The target was the TfoX N-terminal domain-containing protein from Phaeodactylibacter xiamenensis.

Target sequence: MGVVKINIYSEMTDFDTIGKSLPGSKGGSMFGLRTYNMGRKPFMMLYEGELVCRLFGQDKAAALTLPGTRLFNPRNNRMENWVQIPREQGANWLEWAAKAQATVPG

Starting nanobody, numbered sequentially along the chain: QVQLVESGGGLVQAGGSLRLSCAASGFTYPPYILAWYRQAPGKEREWVAAIYQSGGTIKYADSVKGRFTISRDNAKNTVYLQMNSLKPEDTAVYYCYVLSPSVYWGQGTQVTVSA

In silico complex, binder last:
């Protein structure tokens, strides 16, 4: 049983489907927002139907080039390392969620 | 087309070691995550270890920390899981997981640890 043809590329644009697909992630809630965490630390959140990802450096800069994507700014309080990605970019959400998960310490 | 081929499973006594391999081919993009999962009889599939493309970060489930080591050989497109100090509770089918940019699973390799 050495060789197996497994899984053709599939589109994943649903927040919970994405979160459940990532290694070791667990669903949570923070301030009424749905999250996915590593342990107790969230790496992504759902805000007004959009994906908010914890990103730094080159990954943050690259994400911000996507149309409609901007820093998360709830109540005019900009959160420097959280990037809000619109639903129109849903085909890219899994990639950014994976990058965000990598940023969690330990 | 993407292919994931696991190997290295088998029967081992408690305290022993095994090394799992997953040969990955057919990816258009470098994997964002390479990981191992396992599924014991009657239980849900659970994550074991992961390597992330970003910064080369490695993460382990608490139950395997200090005993298992995940590693990668980029030249061979192969990911490994070195499993030391094996316990009967490690008995499971071990699955290779790749995210690039979609999720792909191998068919699994059986690991059985006898008391």
């Amino acid at each position: 049983m050495g060789v197996v043809k497994i899984n053709i590329y599939s589109e994943m644009t649903d927040f919970d489907t994405i979160g459940k697909s990532l290694p070791g992630s667990k669903g949570g809630s923070m301030f009424g927002l749905r999250t996915y965490n590593m342990g107790r630390k969230p790496f992504m959140m759902l805000y007004e139907g959009e994906l908010v990802c914890r990103l730094f450096g080159q990954d943050k800069a690259a994400a911000l080039t996507l149309p409609g994507t901007r820093l998360f700014n709830p109540r005019n309080n900009r959160m420097e390392n959280w990037v809000q990605i619109p639903r129109e970019q849903g085909a890219n959400w899994l990639e950014w969620a994976a990058k965000a998960q990598a940023t969690v310490p330990g | 087309q993407v292919q994931l081929v696991e190997s290295g499973g088998g029967l081992v006594q408690a305290g022993g070691s095994l090394r799992l391999s997953c040969a990955a081919s057919g990816f258009t993009y470098p994997p964002y995550i390479l990981a191992w999962y396992r599924q014991a009889p009657g239980k849900e599939r659970e994550w074991v270890a992961a390597i992330y493309q970003s910064g080369g970060t490695i993460k382990y489930a608490d139950s395997v920390k200090g005993r298992f080591t995940i590693s990668r050989d980029n030249a061979k497109n192969t990911v490994y899981l070195q499993m030391n100090s094996l316990k009967p509770e490690d008995t499971a089918v071990y699955y290779c997981y790749v995210l690039s940019p979609s999720v792909y699973w191998g068919q699994g390799t059986q690991v059985t640890v006898s008391a």

None of these binders was made or tested, so every structure and binding effect is a computed prediction.

## Variant 1: CDR2 and CDR3

The binder was changed by Q53R+S54I+L99S. What followed for predicted binding was severe impairment, and no reliable complex emerged. In the binder's CDR2, Gln53 and Ser54 had only grazed the target, while Leu99 in CDR3 had rested against target Leu94. Losing that hydrophobic pairing may have hurt, but so may the bulkier CDR2 residues.

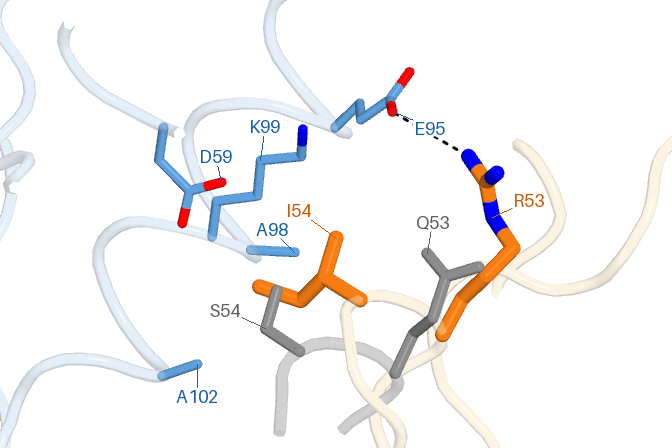
S54I and Q53R are shown with target Asp59, Lys99 and Ala102, with old side chains gray, new ones orange and target residues blue. Each close-up shows one of several predicted models, with close polar atoms joined by dashes; the discussion ignores those that don't recur across predictions.

## Variant 2: position 102

Summary for S102A: a neutral change in predicted binding. The binder's Ser102, in CDR3, had no stable partner, and alanine only brushed target Lys5, so the hydroxyl seemed dispensable.

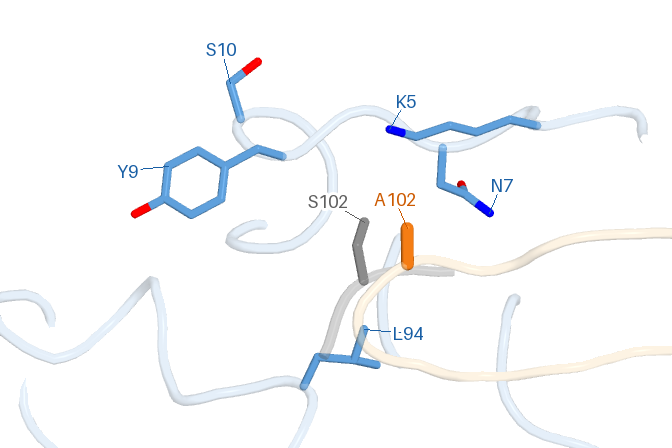
S102A is shown with target Lys5, Tyr9 and Leu94.

## Variant 3: position 52

Given Y52N, the binder was expected to bind the target worse. Its CDR2 tyrosine had hydrogen-bonded to target Gln101 and lain against Gln101 and Ala102. Asparagine hardly reached Ala102, and binder Ile33 and Lys59 also lost packing. A short polar side chain apparently could not replace the ring's reach and surface.

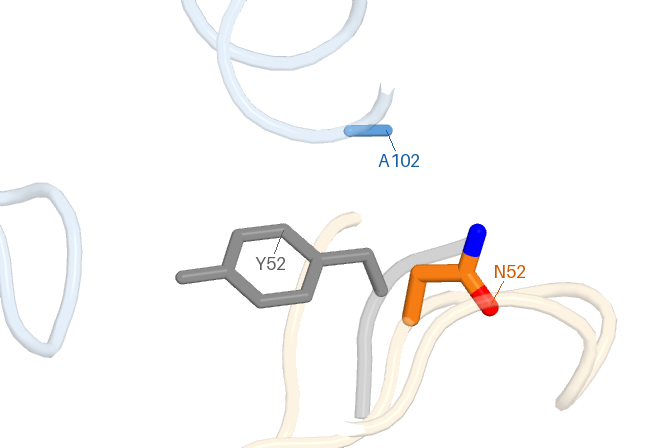
Y52N is shown with target Ala102, with the old binder laid onto the new pose.

## Variant 4: positions 33, 52 and 97

Note on I33S+Y52F+Y97I: predicted binding went down sharply, and the binder could not be placed with confidence. Its Ile33, in CDR1, had covered target Pro23 and Ala98, while its Tyr52 and Tyr97 had hydrogen-bonded to target Gln101 and the Ser21 backbone, respectively. The edits removed a hydrophobic side chain and both tyrosine hydroxyls at once, so none could be blamed alone.

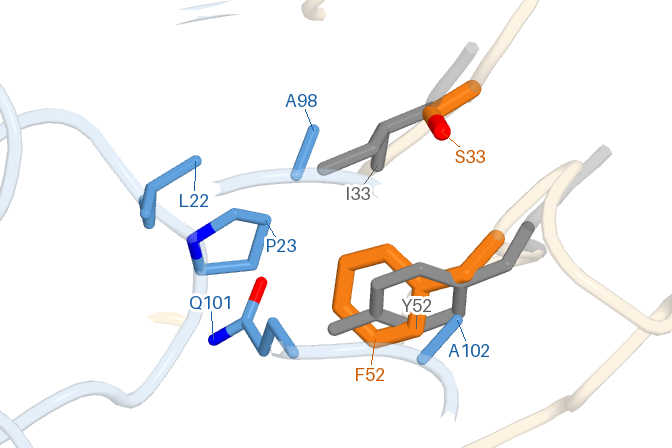
Y52F and I33S are laid onto the earlier pose, with target Pro23, Ala98 and Gln101.

## Variant 5: position 104

The binder was changed by Y104V, with no net effect on predicted binding. Neither tyrosine nor valine at this CDR3 position kept steady contact with the target, which probably explained the indifference.

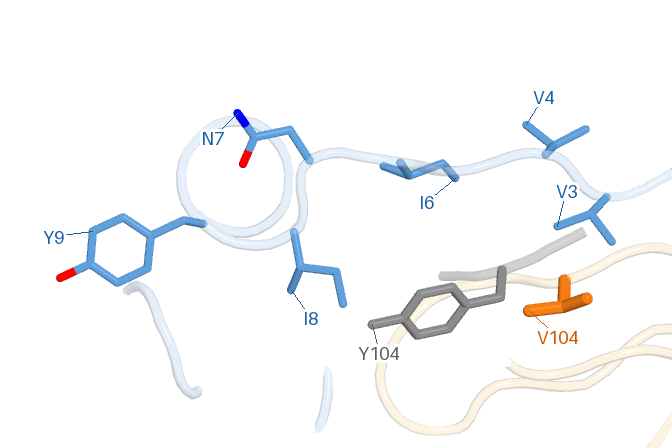
Y104V is shown with target Val4, Ile6 and Tyr9.

## Variant 6: position 33

Summary for I33P: a predicted setback. Proline kept isoleucine's contact with target Pro23 but lost Ala98, and target Met38 switched partners from binder Trp47 to Lys59. Proline restricts the backbone and lacks an amide hydrogen, so the cost may have come from constraining CDR1.

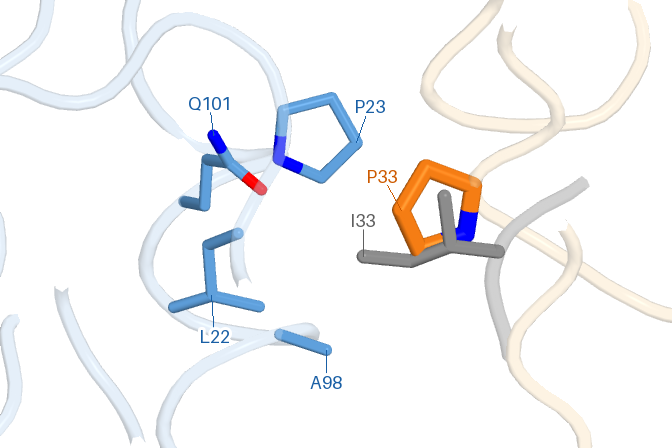
I33P is shown with target Pro23 and Ala98.

## Variant 7: position 101

Given P101R, the binder was expected to bind the target better, and this variant replaced the starting design as the running best. The CDR3 proline had skimmed target Leu94, and arginine skimmed both Leu94 and Met12. Such light contacts did not explain the gain.

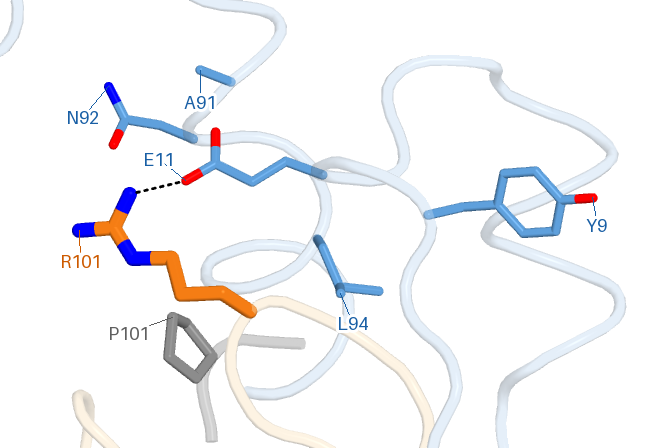
P101R is shown with target Tyr9, Glu11 and Leu94.

## Variant 8: positions 35, 52 and 104

Note on A35I+Y52K+Y104F: predicted binding fell steeply, leaving no dependable pose. Binder Ala35 had sat just within reach of target Pro23, where isoleucine might have been too bulky. Lysine removed the binder's ring beside target Gln101 and Ala102, while binder Tyr104 had only glanced off target Lys5 and Ile6. The first two edits were the likelier causes, though neither was tried alone.

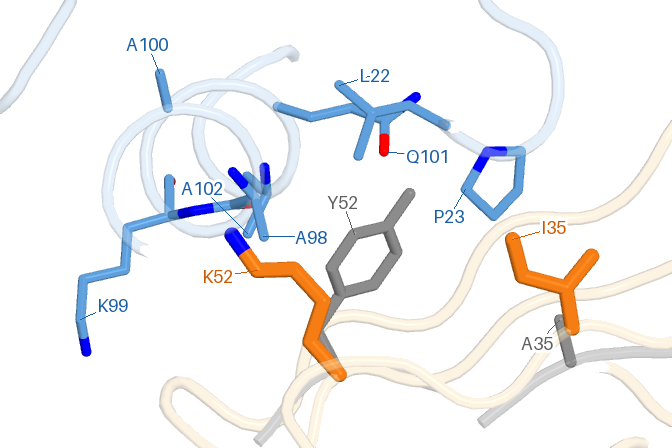
Y52K and A35I are laid onto the earlier pose, with target Pro23, Gln101 and Ala102.

## Variant 9: position 103

The binder was changed by V103P. What followed for predicted binding was enhancement, and the edit joined P101R in the running best. Valine had lightly touched target Met12 and Ser21, whereas proline settled against Met12. The pose also shifted: binder Tyr32 gained packing with target Leu94 and Ala98, and binder Ser54 hydrogen-bonded to target Asp59. Proline may have shaped CDR3 so that the other loops sat better.

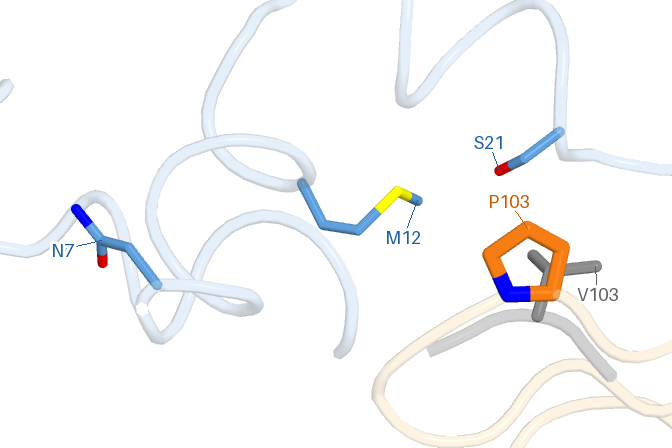
V103P is shown with target Asn7, Met12 and Ser21.

## Variant 10: positions 32, 57 and 97

Summary for Y32K+T57A+Y97F: a setback for predicted binding. In CDR1, Lys32 kept target Leu94 and Glu95 but lost Ala98, while Ala57 in CDR2 closed in on target Ala102. Binder Phe97 still met target Pro23 but had no hydroxyl for the Ser21 backbone. CDR3 also lost its packing with target Met12 and a hydrogen bond that its Arg101 had by then formed with target Tyr9. Several of these losses could have contributed.

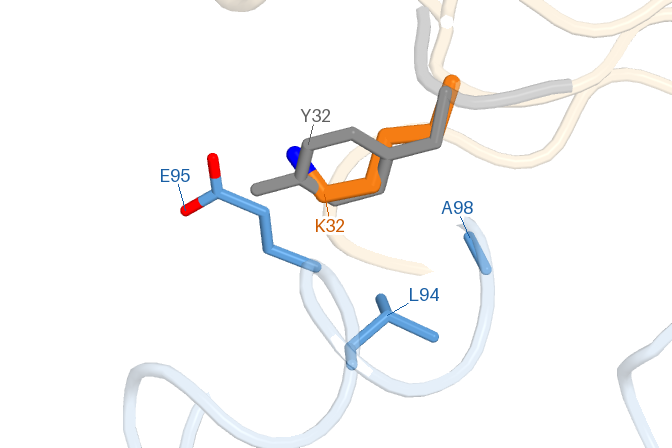
Y32K is shown with target Leu94, Glu95 and Ala98.

## Variant 11: position 33

Given I33L, the binder was expected to bind about as before. Leucine held target Pro23 and let go of Ala98, binder Thr57 gained packing with target Ala102, and binder Arg101 lost its hold on target Tyr9. Proline here had also lost Ala98 yet fared worse, suggesting that this contact alone was not decisive.

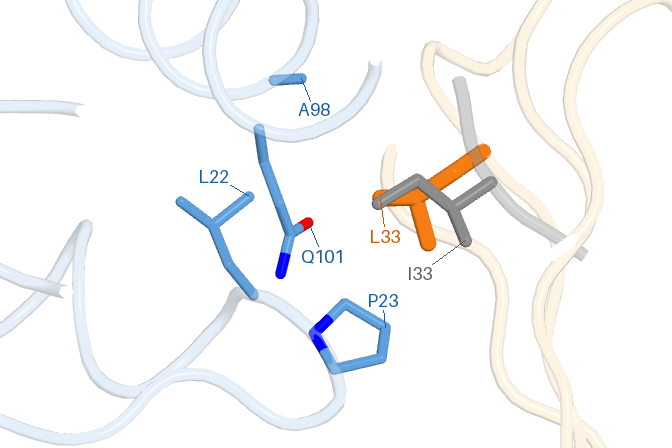
I33L is shown with target Pro23 and Ala98.

## Variant 12: positions 32, 55 and 57

Note on Y32L+G55N+T57A: predicted binding went up, and all three edits entered the running best. Binder Leu32 covered target Leu94, Glu95 and Ala98 as tyrosine had, so this helical patch seemed not to need a ring. In CDR2, Gly55 had lacked a steady partner, but asparagine hydrogen-bonded to the backbone of target Ala102. Binder Ala57, like threonine, only grazed that residue.

The new bond was a plausible contributor, though no variant isolated it. The gain came despite lost hydrogen bonds from binder Ser54 and Arg101 to target Asp59 and Tyr9.

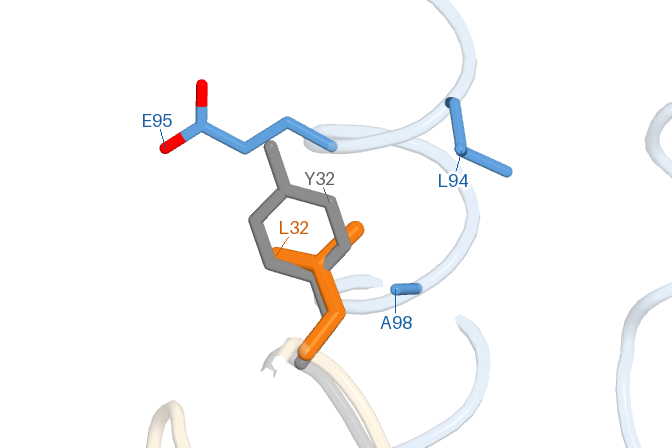
Y32L is shown with target Leu94, Glu95 and Ala98.

## Variant 13: position 104

The binder was changed by Y104M, with no net effect on modelled binding. Tyrosine had only brushed target Tyr9 and methionine found no lasting partner, so little seemed to be at stake.

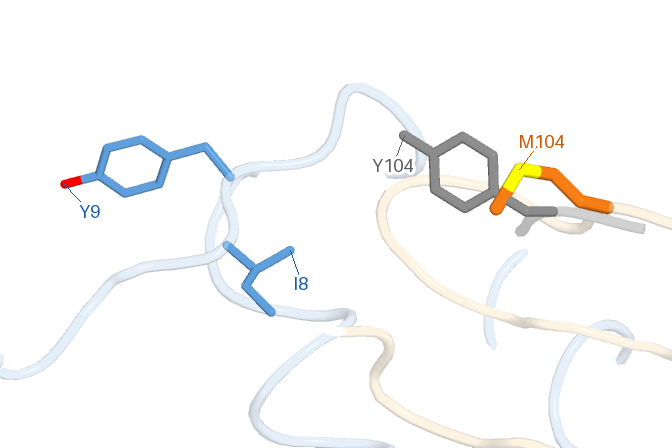
Y104M is shown with target Ile8 and Tyr9.

## Variant 14: position 104 again

Summary for Y104N: a neutral change, as computed. Asparagine made no stable contact, and binder Leu99 slipped off target Ser21 without evident cost. This edge of CDR3 appeared to accept polar and hydrophobic residues alike.

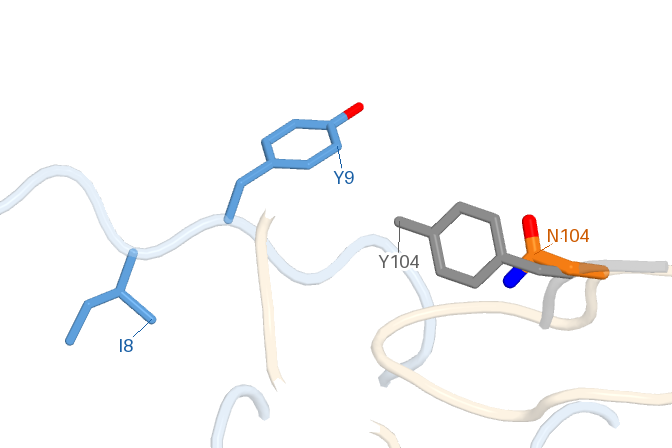
Y104N is shown with target Ile8 and Tyr9.

## Variant 15: positions 33, 102 and 104

Given I33W+S102D+Y104S, the binder was predicted to bind much the same. Tryptophan kept target Pro23 and Ala98, reached Gln101 and Ala102, and hydrogen-bonded to Gln101 and the Ala98 backbone. However, binder Tyr52 moved from target Gln101 to Ala98 and Lys99, and binder Asn55 lost its hydrogen bond. Neither new CDR3 residue engaged the target steadily. Tryptophan's gains may have been cancelled by its neighbours' losses.

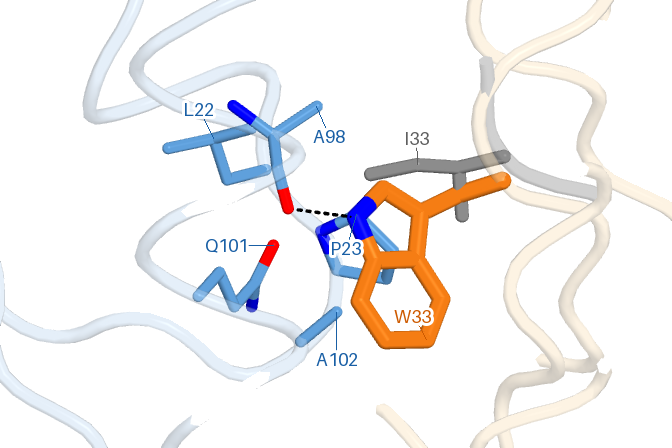
I33W is shown with target Pro23, Ala98, Gln101 and Ala102.

## Variant 16: positions 32, 59 and 101

Note on L32D+K59A+R101K: predicted binding went down. Binder Asp32 kept only target Ala98, and its charge probably suited neither hydrophobic Leu94 nor acidic Glu95. Shortening Lys59 in CDR2 removed packing with target Ala102 and a hydrogen bond to the Val104 backbone. Binder Lys101, like arginine, made only faint contacts. Elsewhere, binder Tyr52 traded its bond to target Gln101 for one to the Pro23 backbone. The edits' separate costs remained unknown.

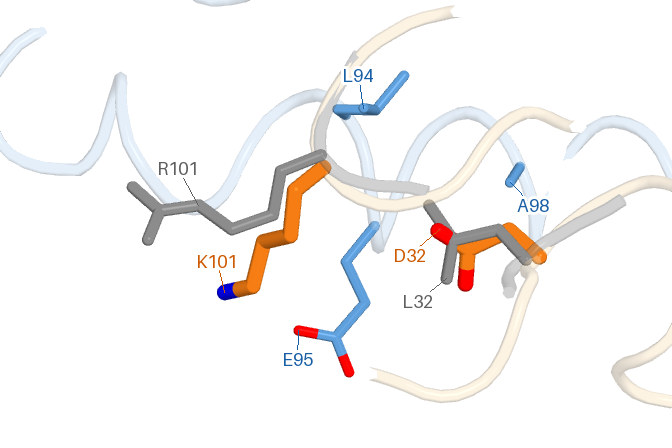
R101K and L32D are shown with target Leu94, Glu95 and Ala98.

## Variant 17: position 102

The binder was changed by S102M, with no net effect on predicted binding. Serine had skimmed target Met12 and Leu94, and methionine skimmed only Met12, apparently finding nowhere to bury its extra length.

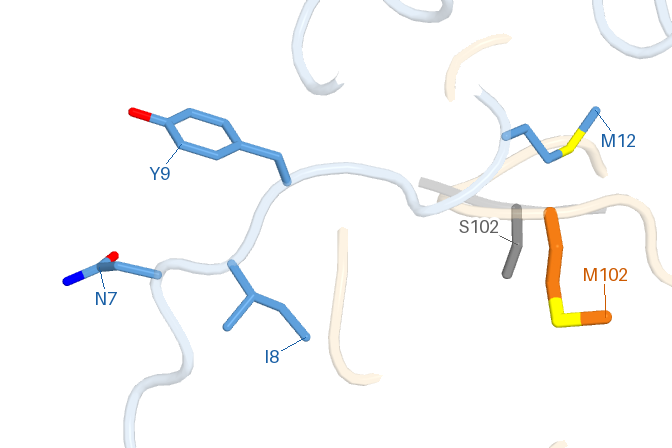
S102M is shown with target Tyr9 and Met12.

## What this target wanted

The best design was variant 12, carrying Y32L+G55N+T57A+P101R+V103P. It had a confidently modelled interface and was predicted to bind far better than the start.

Final sequence: QVQLVESGGGLVQAGGSLRLSCAASGFTYPPLILAWYRQAPGKEREWVAAIYQSNGAIKYADSVKGRFTISRDNAKNTVYLQMNSLKPEDTAVYYCYVLSRSPYWGQGTQVTVSA

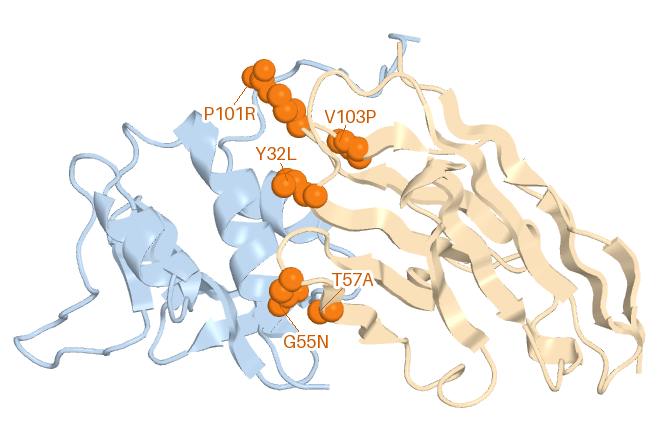
The final complex is shown with the target pale blue, the binder pale orange and the side chains that differ from the start as orange spheres.

The predictions favored a hydrophobic, partly aromatic cradle around target Pro23, built from binder Ile33, Ala35, Tyr37, Trp47, Ala50 and Tyr97. Leucine also served at position 33. Along the target helix from Leu94 to Ala102, they favored binder leucines at 32 and 99 and tyrosine at 52. Binder Tyr97, Asn55 and Lys59 supplied hydrogen bonds to the target backbone at Ser21, Ala102 and Val104, respectively. In CDR3, Arg101 and Pro103 each improved predicted binding as single edits, while positions 102 and 104 tolerated change without benefit.

The predictions disfavored proline at binder position 33 and asparagine at 52. Less certainly, because these edits came in groups, they argued against charge at 32, bulk at 35, small side chains at 33, 59 or 99, and removing the tyrosine hydroxyl at 52 or 97.